Scientist: A histidine sits on a helix of our target, a helix-turn-helix domain-containing protein from Schaedlerella, with two phenylalanines of a nanobody against it.

The target sequence is MQALIRKAEMDYCRSVRTLSRTNSRNTLVKRCKNMVYQQLHSRITSKDLAEQLEVSQSYLSRLFVREEGMKLTNYIAHVKIEAAKKKLLYTRDSYEEIAYALGFSTQSHFGQVFKKYAGMTPGQYQKLYRN

The starting nanobody is QVQLQESGGGLVQAGGSLRLSCAASGHSYDLFAVGWFRQAPGKEREFVGAISLFDSKTSYADSVKDRFTISRDNAKNTVYLEMNNLKPEDTAVYYCAAATTSPPTYSPASPYNYWGQGTQVTVSS

What else holds them together?

Colleague: The structures and outcomes here all come from computation, with no measured affinities behind them. Numbering runs sequentially along each chain, without an antibody scheme. Binder Phe32 in CDR1 and Phe54 in CDR2 meet that histidine, target His78. Binder Tyr29 and Asp30 engage target Lys71 and Asn74, while CDR3 reaches target Lys85, Tyr117 through Gly119, and Tyr129.

Scientist: Would the F32N candidate bind better or worse than the starting design?

Colleague: Worse, by prediction. Binder Asn32 still rests against target His78 and adds a hydrogen bond to it, but binder Ser102 loses its bond to target Lys85. A small amide seems a poor replacement for an aromatic ring here.

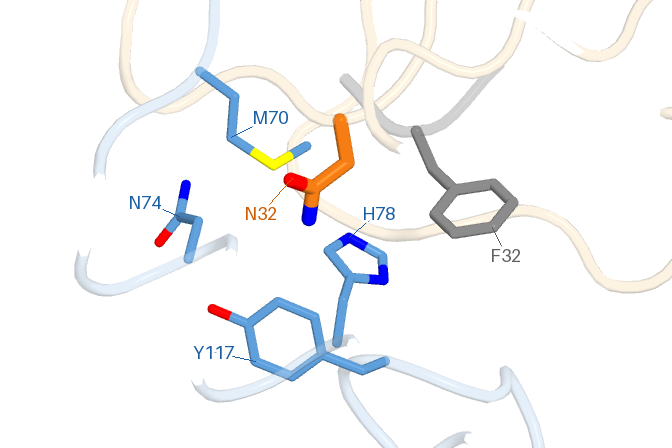
F32N near target Met70, Asn74, His78 and Tyr117, with the old side chain gray, the new one orange and target residues blue. These views use one predicted model apiece and draw its polar contacts as dashes; the text counts only contacts that most of the models share.

Scientist: True or false: S28R+L53Q makes the nanobody a weaker binder.

Colleague: True, it is predicted to weaken. In CDR1, Ser28 grazes target Gly69, whereas Arg28 finds no lasting partner. In CDR2, Gln53 only brushes target Glu68 and Met70, as leucine does. Neither polar side chain gains anything, and their effects can't be separated.

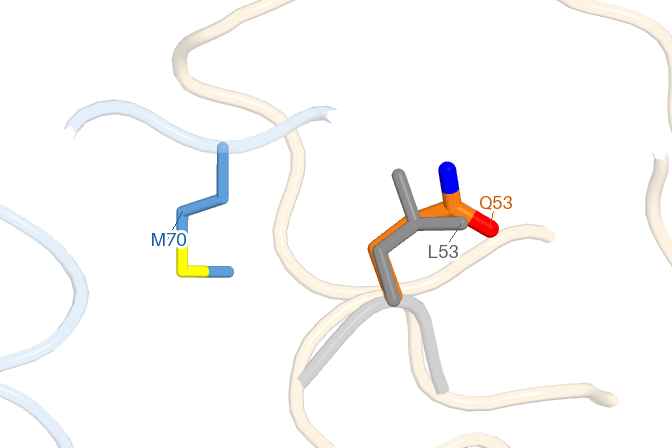
L53Q beside target Met70.

Scientist: If S28L were made, would it lose grip on the target?

Colleague: Yes, its predicted grip loosens sharply, and no reliable bound arrangement emerges. The faint contact between binder Ser28 and target Gly69 doesn't explain so large a loss.

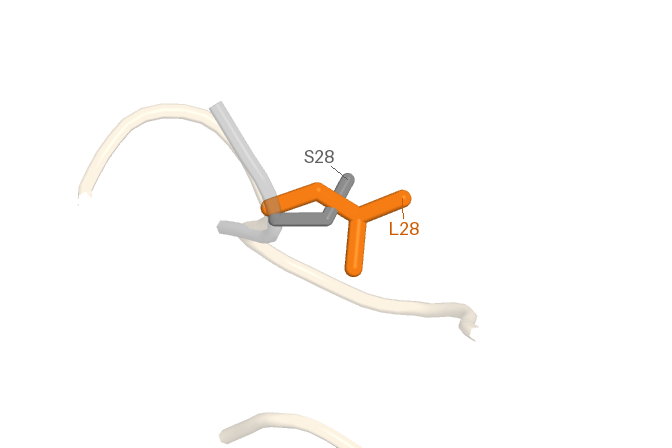
S28L, with no target residue close enough to draw.

Scientist: Is L53F predicted to improve on the running best?

Colleague: Yes, and it becomes the running best. Binder Phe53 only skims target Glu68, Gly69 and Met70. However, binder Tyr29 and framework Arg72 now settle against Gly69, and Arg72 hydrogen-bonds to its backbone. The larger ring may help indirectly, by seating other residues against this target loop.

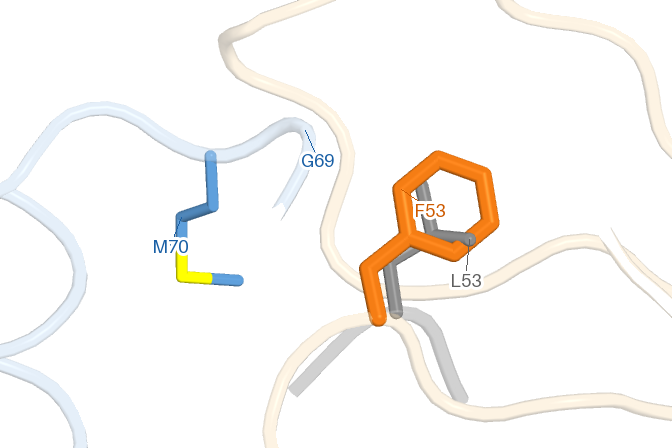
L53F beside target Gly69 and Met70.

Scientist: Is binding worse or better with Y29N+F32H?

Colleague: Far worse in the prediction, with no dependable placement. Binder Tyr29 normally lies against target Val65, Gly69 and Lys71, and binder Phe32 against target His78. Smaller, more polar side chains probably give up too much packing, though either substitution could dominate.

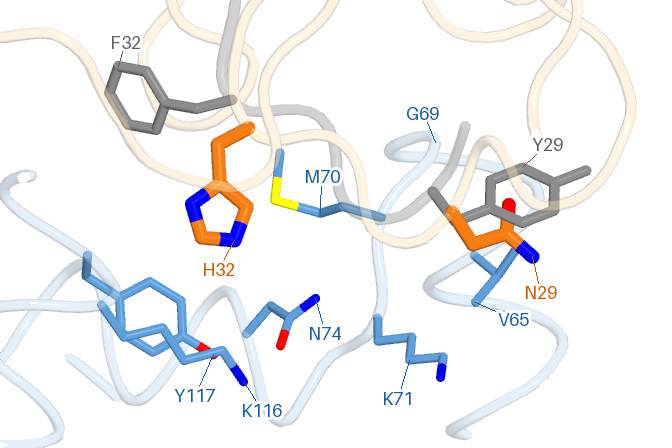
Y29N+F32H with target residues including Val65, Gly69, Lys71 and Asn74.

Scientist: Would F32Y+S52D bind better or worse than the running best?

Colleague: Much worse, as modelled, and its position on the target is uncertain. It adds a hydroxyl to the ring facing target His78, and a charge at CDR2 Ser52, which has no regular target contact. This pair alone can't show which is responsible.

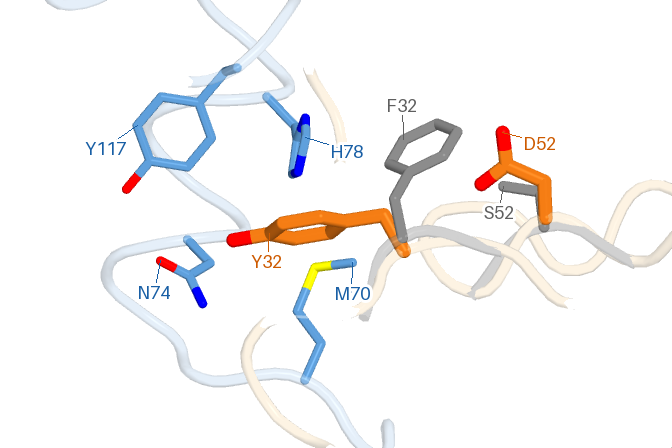
F32Y+S52D laid onto the earlier design's pose, near target Met70, Asn74, His78 and Tyr117.

Scientist: True or false: P103D weakens binding.

Colleague: True, predicted binding falls steeply. Pro103 in CDR3 lightly touches target Lys85, while Asp103 grazes target Tyr117 and the nanobody shifts. Binder Phe32 leaves target His78 for Asn74 and Tyr117, binder Phe54 trades target Val79 for Met70, and binder Tyr29 loses target Gly69. Proline's rigidity may hold the loop in a useful shape.

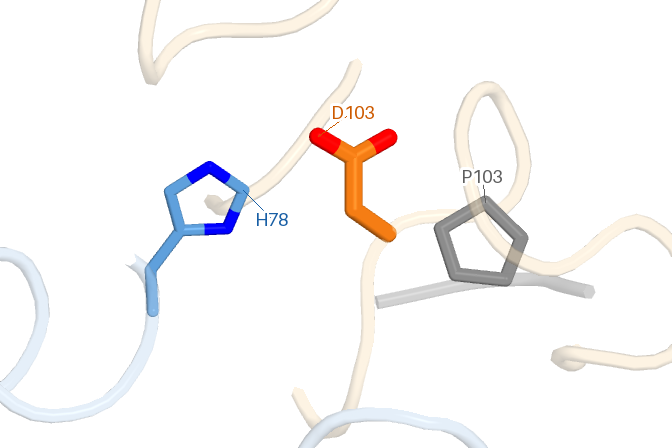
P103D near target His78, with the old binder laid onto the new pose.

Scientist: Would F32Y+T58I lose grip?

Colleague: No, its grip is expected to tighten, so both substitutions join L53F in the running best. Binder Tyr32 keeps the packing on target His78, and CDR2 position 58 has no stable contact before or after. Binder Phe53 now presses on target Met70 and the Pro103 backbone bonds to target Lys85, although binder Tyr29 loses target Gly69. Neither substitution earns sole credit, but tyrosine evidently can fit, which casts suspicion on S52D in the earlier pair.

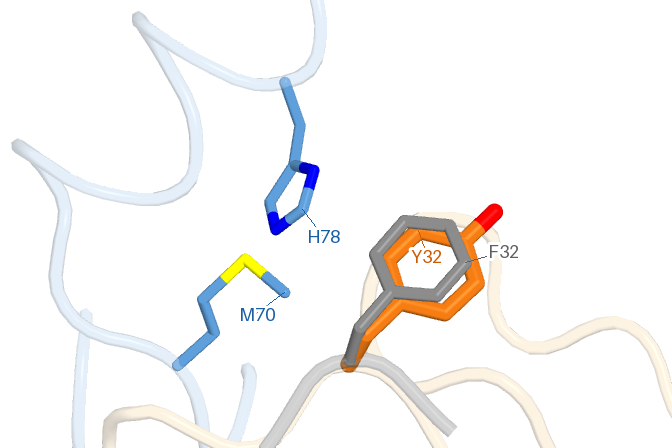
F32Y beside target Met70 and His78.

Scientist: Is Y29H+D30L a predicted improvement?

Colleague: No, a large step backward. Binder His29 still meets target Val65 and Lys71, but lacks Tyr29's backbone hydrogen bonds to target Lys71 and Asn74. Binder Leu30 cannot reproduce Asp30's salt bridge to that lysine or its hydrogen bond to that asparagine. Binder Phe53 also loses its packing on target Met70. Dismantling the polar network is the likely cost.

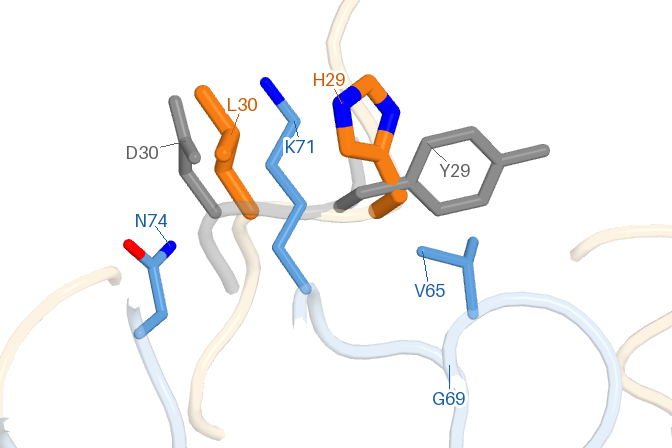
Y29H+D30L near target Val65, Gly69, Lys71 and Asn74.

Scientist: Is binding worse or better with L31F+P104L?

Colleague: Worse, as computed. CDR1 position 31 just brushes target Met70 either way. In CDR3, Leu104 keeps target Tyr129 and adds Met120, but loses Pro104's backbone hydrogen bond to target Tyr125. Backbone geometry may matter more than added hydrophobic contact, though L31F could contribute.

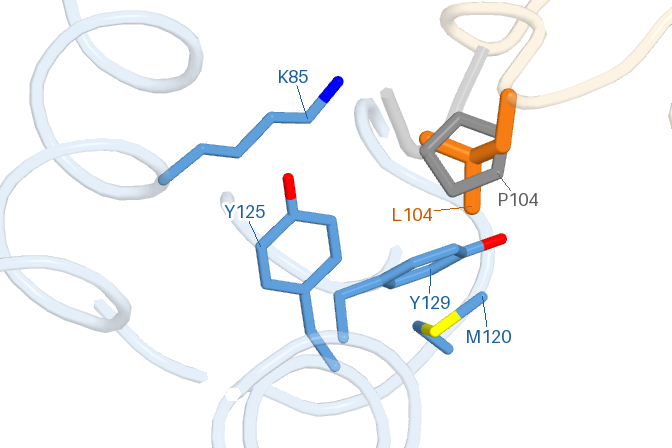
P104L among target Lys85, Met120, Tyr125 and Tyr129.

Scientist: Would P103K+P104W bind better or worse than the running best?

Colleague: Far worse, by prediction, with no trustworthy pose. The backbones of these two binder prolines bond to target Lys85 and Tyr125. Replacing both plausibly loosens the loop, while adding bulk and putting a positive charge near that lysine.

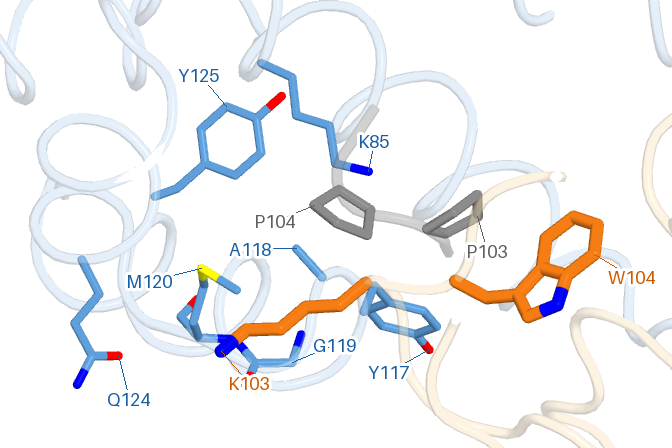
P103K+P104W laid onto the earlier design's pose, near target residues including Lys85, Tyr117, Met120 and Tyr125.

Scientist: True or false: S102M+N113D makes a weaker binder.

Colleague: True, much weaker in the prediction, and it can't be placed reliably. Binder Ser102 hydrogen-bonds to target Glu82, Lys85 and the Tyr117 backbone, and methionine has no hydroxyl for that job. This is the likelier cause, since CDR3 Asn113 makes no consistent contact, but it isn't isolated.

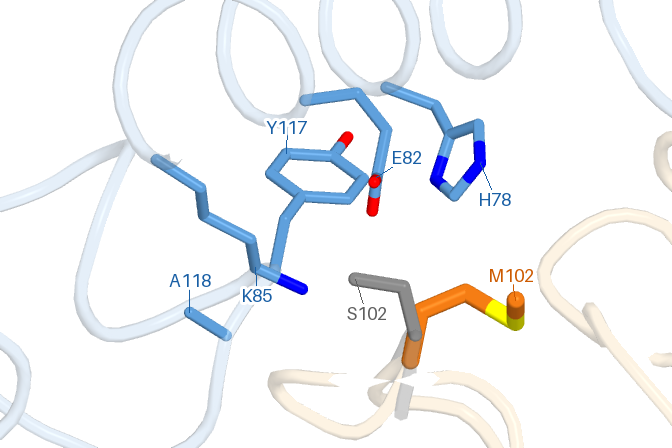
S102M among target His78, Glu82, Lys85, Tyr117 and Ala118.

Scientist: If S110G+N113Q were made, would it lose grip?

Colleague: No, its modelled grip tightens, and both substitutions enter the running best. Neither CDR3 position holds the target before or after, but binder Pro104 gains packing against target Tyr125. The loop may settle differently, though the contacts don't show how, or which substitution matters.

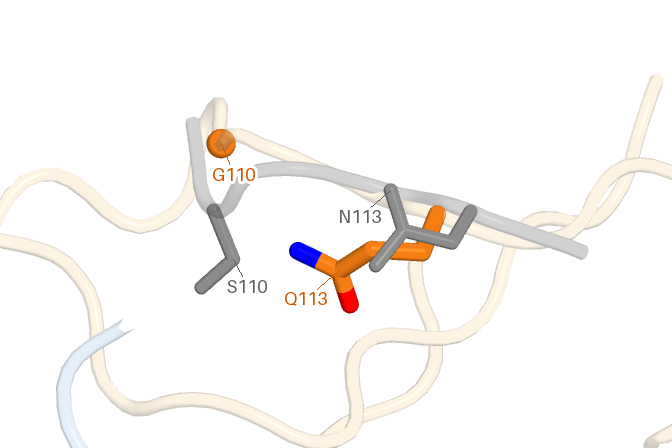
S110G+N113Q, with no target residue near enough to draw.

Scientist: Is T101L+P103Y predicted to improve on that?

Colleague: No, it is a major setback. Binder Thr101 fits against target Tyr117, Ala118 and Gly119, whereas Leu101 keeps only Tyr117. Binder Tyr103 retains the backbone bond to target Lys85, but binder Pro104 loses its bond and packing with target Tyr125, and binder Thr105 loses target Tyr129. The larger side chains appear to unseat this stretch of CDR3.

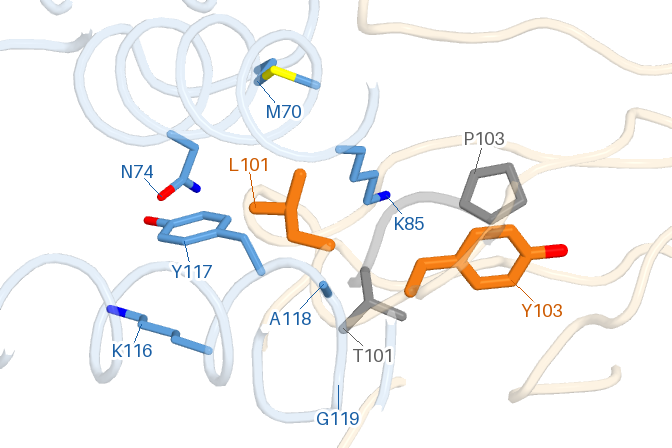
T101L+P103Y with target residues including Lys85, Tyr117, Ala118 and Gly119.

Scientist: Is binding worse or better with F53L+P104A?

Colleague: Predicted binding is worse. Back as leucine, binder residue 53 merely grazes target Met70, and binder Ala104 gives up target Tyr125 and Tyr129. Binder Pro103 loses its bond to target Lys85, and the binder's framework Asn74 its bond to the target Arg66 backbone. New packing by binder Phe54 and Asn74 on target Met70 and Glu68, respectively, apparently doesn't compensate.

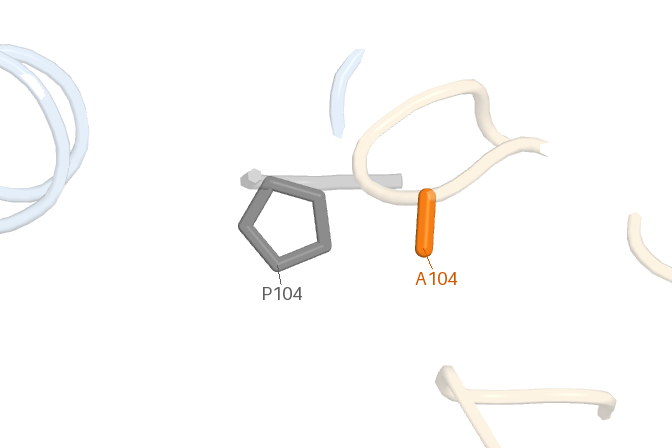
P104A with the old binder laid onto the new pose and no target residue close enough to draw.

Scientist: Would F54M bind better or worse than the running best?

Colleague: Worse, as modelled. Binder Met54 keeps target Tyr75, His78 and Val79 but loses the contact with Glu82. A broad ring seems to cover this helix face better than a flexible chain does.

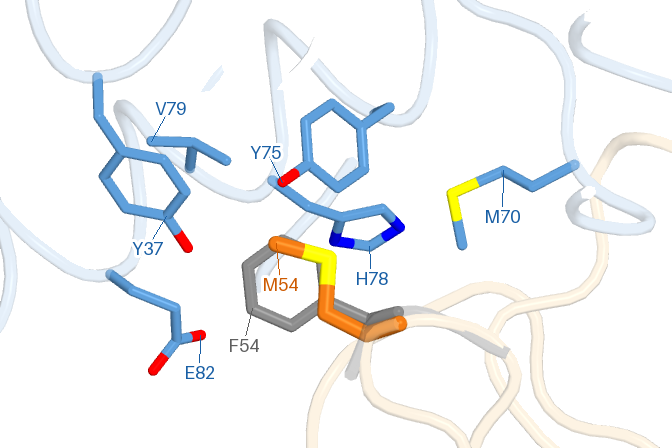
F54M with target residues including Tyr75, His78, Val79 and Glu82.

Scientist: Which candidate is best overall?

Colleague: The one carrying F32Y+L53F+T58I+S110G+N113Q. It is predicted to bind far better than the start, with a confidently modelled interface.

Its sequence is QVQLQESGGGLVQAGGSLRLSCAASGHSYDLYAVGWFRQAPGKEREFVGAISFFDSKISYADSVKDRFTISRDNAKNTVYLEMNNLKPEDTAVYYCAAATTSPPTYSPAGPYQYWGQGTQVTVSS

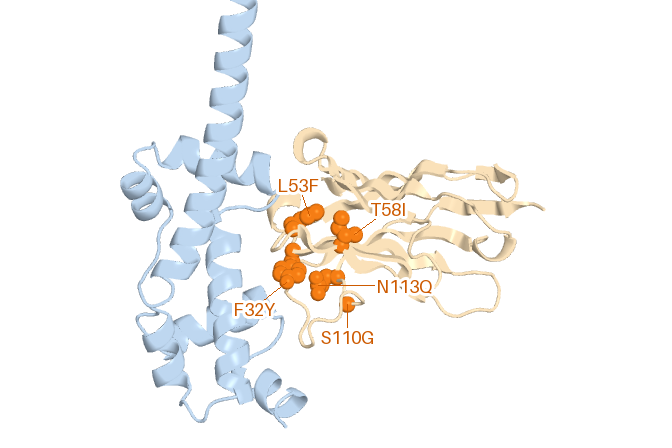
The final complex, with the target pale blue, the binder pale orange and side chains differing from the start as orange spheres.

Scientist: So what does this target want from a binder?

Colleague: The predictions favor aromatic rings at binder positions 32 and 54 around target His78, and phenylalanine at 53 beside target Met70. They favor keeping binder Tyr29 and acidic Asp30 against target Lys71 and Asn74, with framework Arg72 and Asn74 bonding to the target backbone from Arg66 to Glu68.

In CDR3 they favor compact side chains: Thr101 against target Tyr117 through Gly119, the Ser102 hydroxyl near target Glu82 and Lys85, and Pro103 and Pro104 presenting the backbone to target Lys85 and Tyr125. Binder Ile58, Gly110 and Gln113 come with predicted gains, but only as members of pairs.

They disfavor shrinking the interface rings, leucine at binder position 28, and aspartate at 103. Candidates that remove the salt bridge or add bulk across binder positions 101 to 104 also fare worse, although that evidence comes from paired substitutions.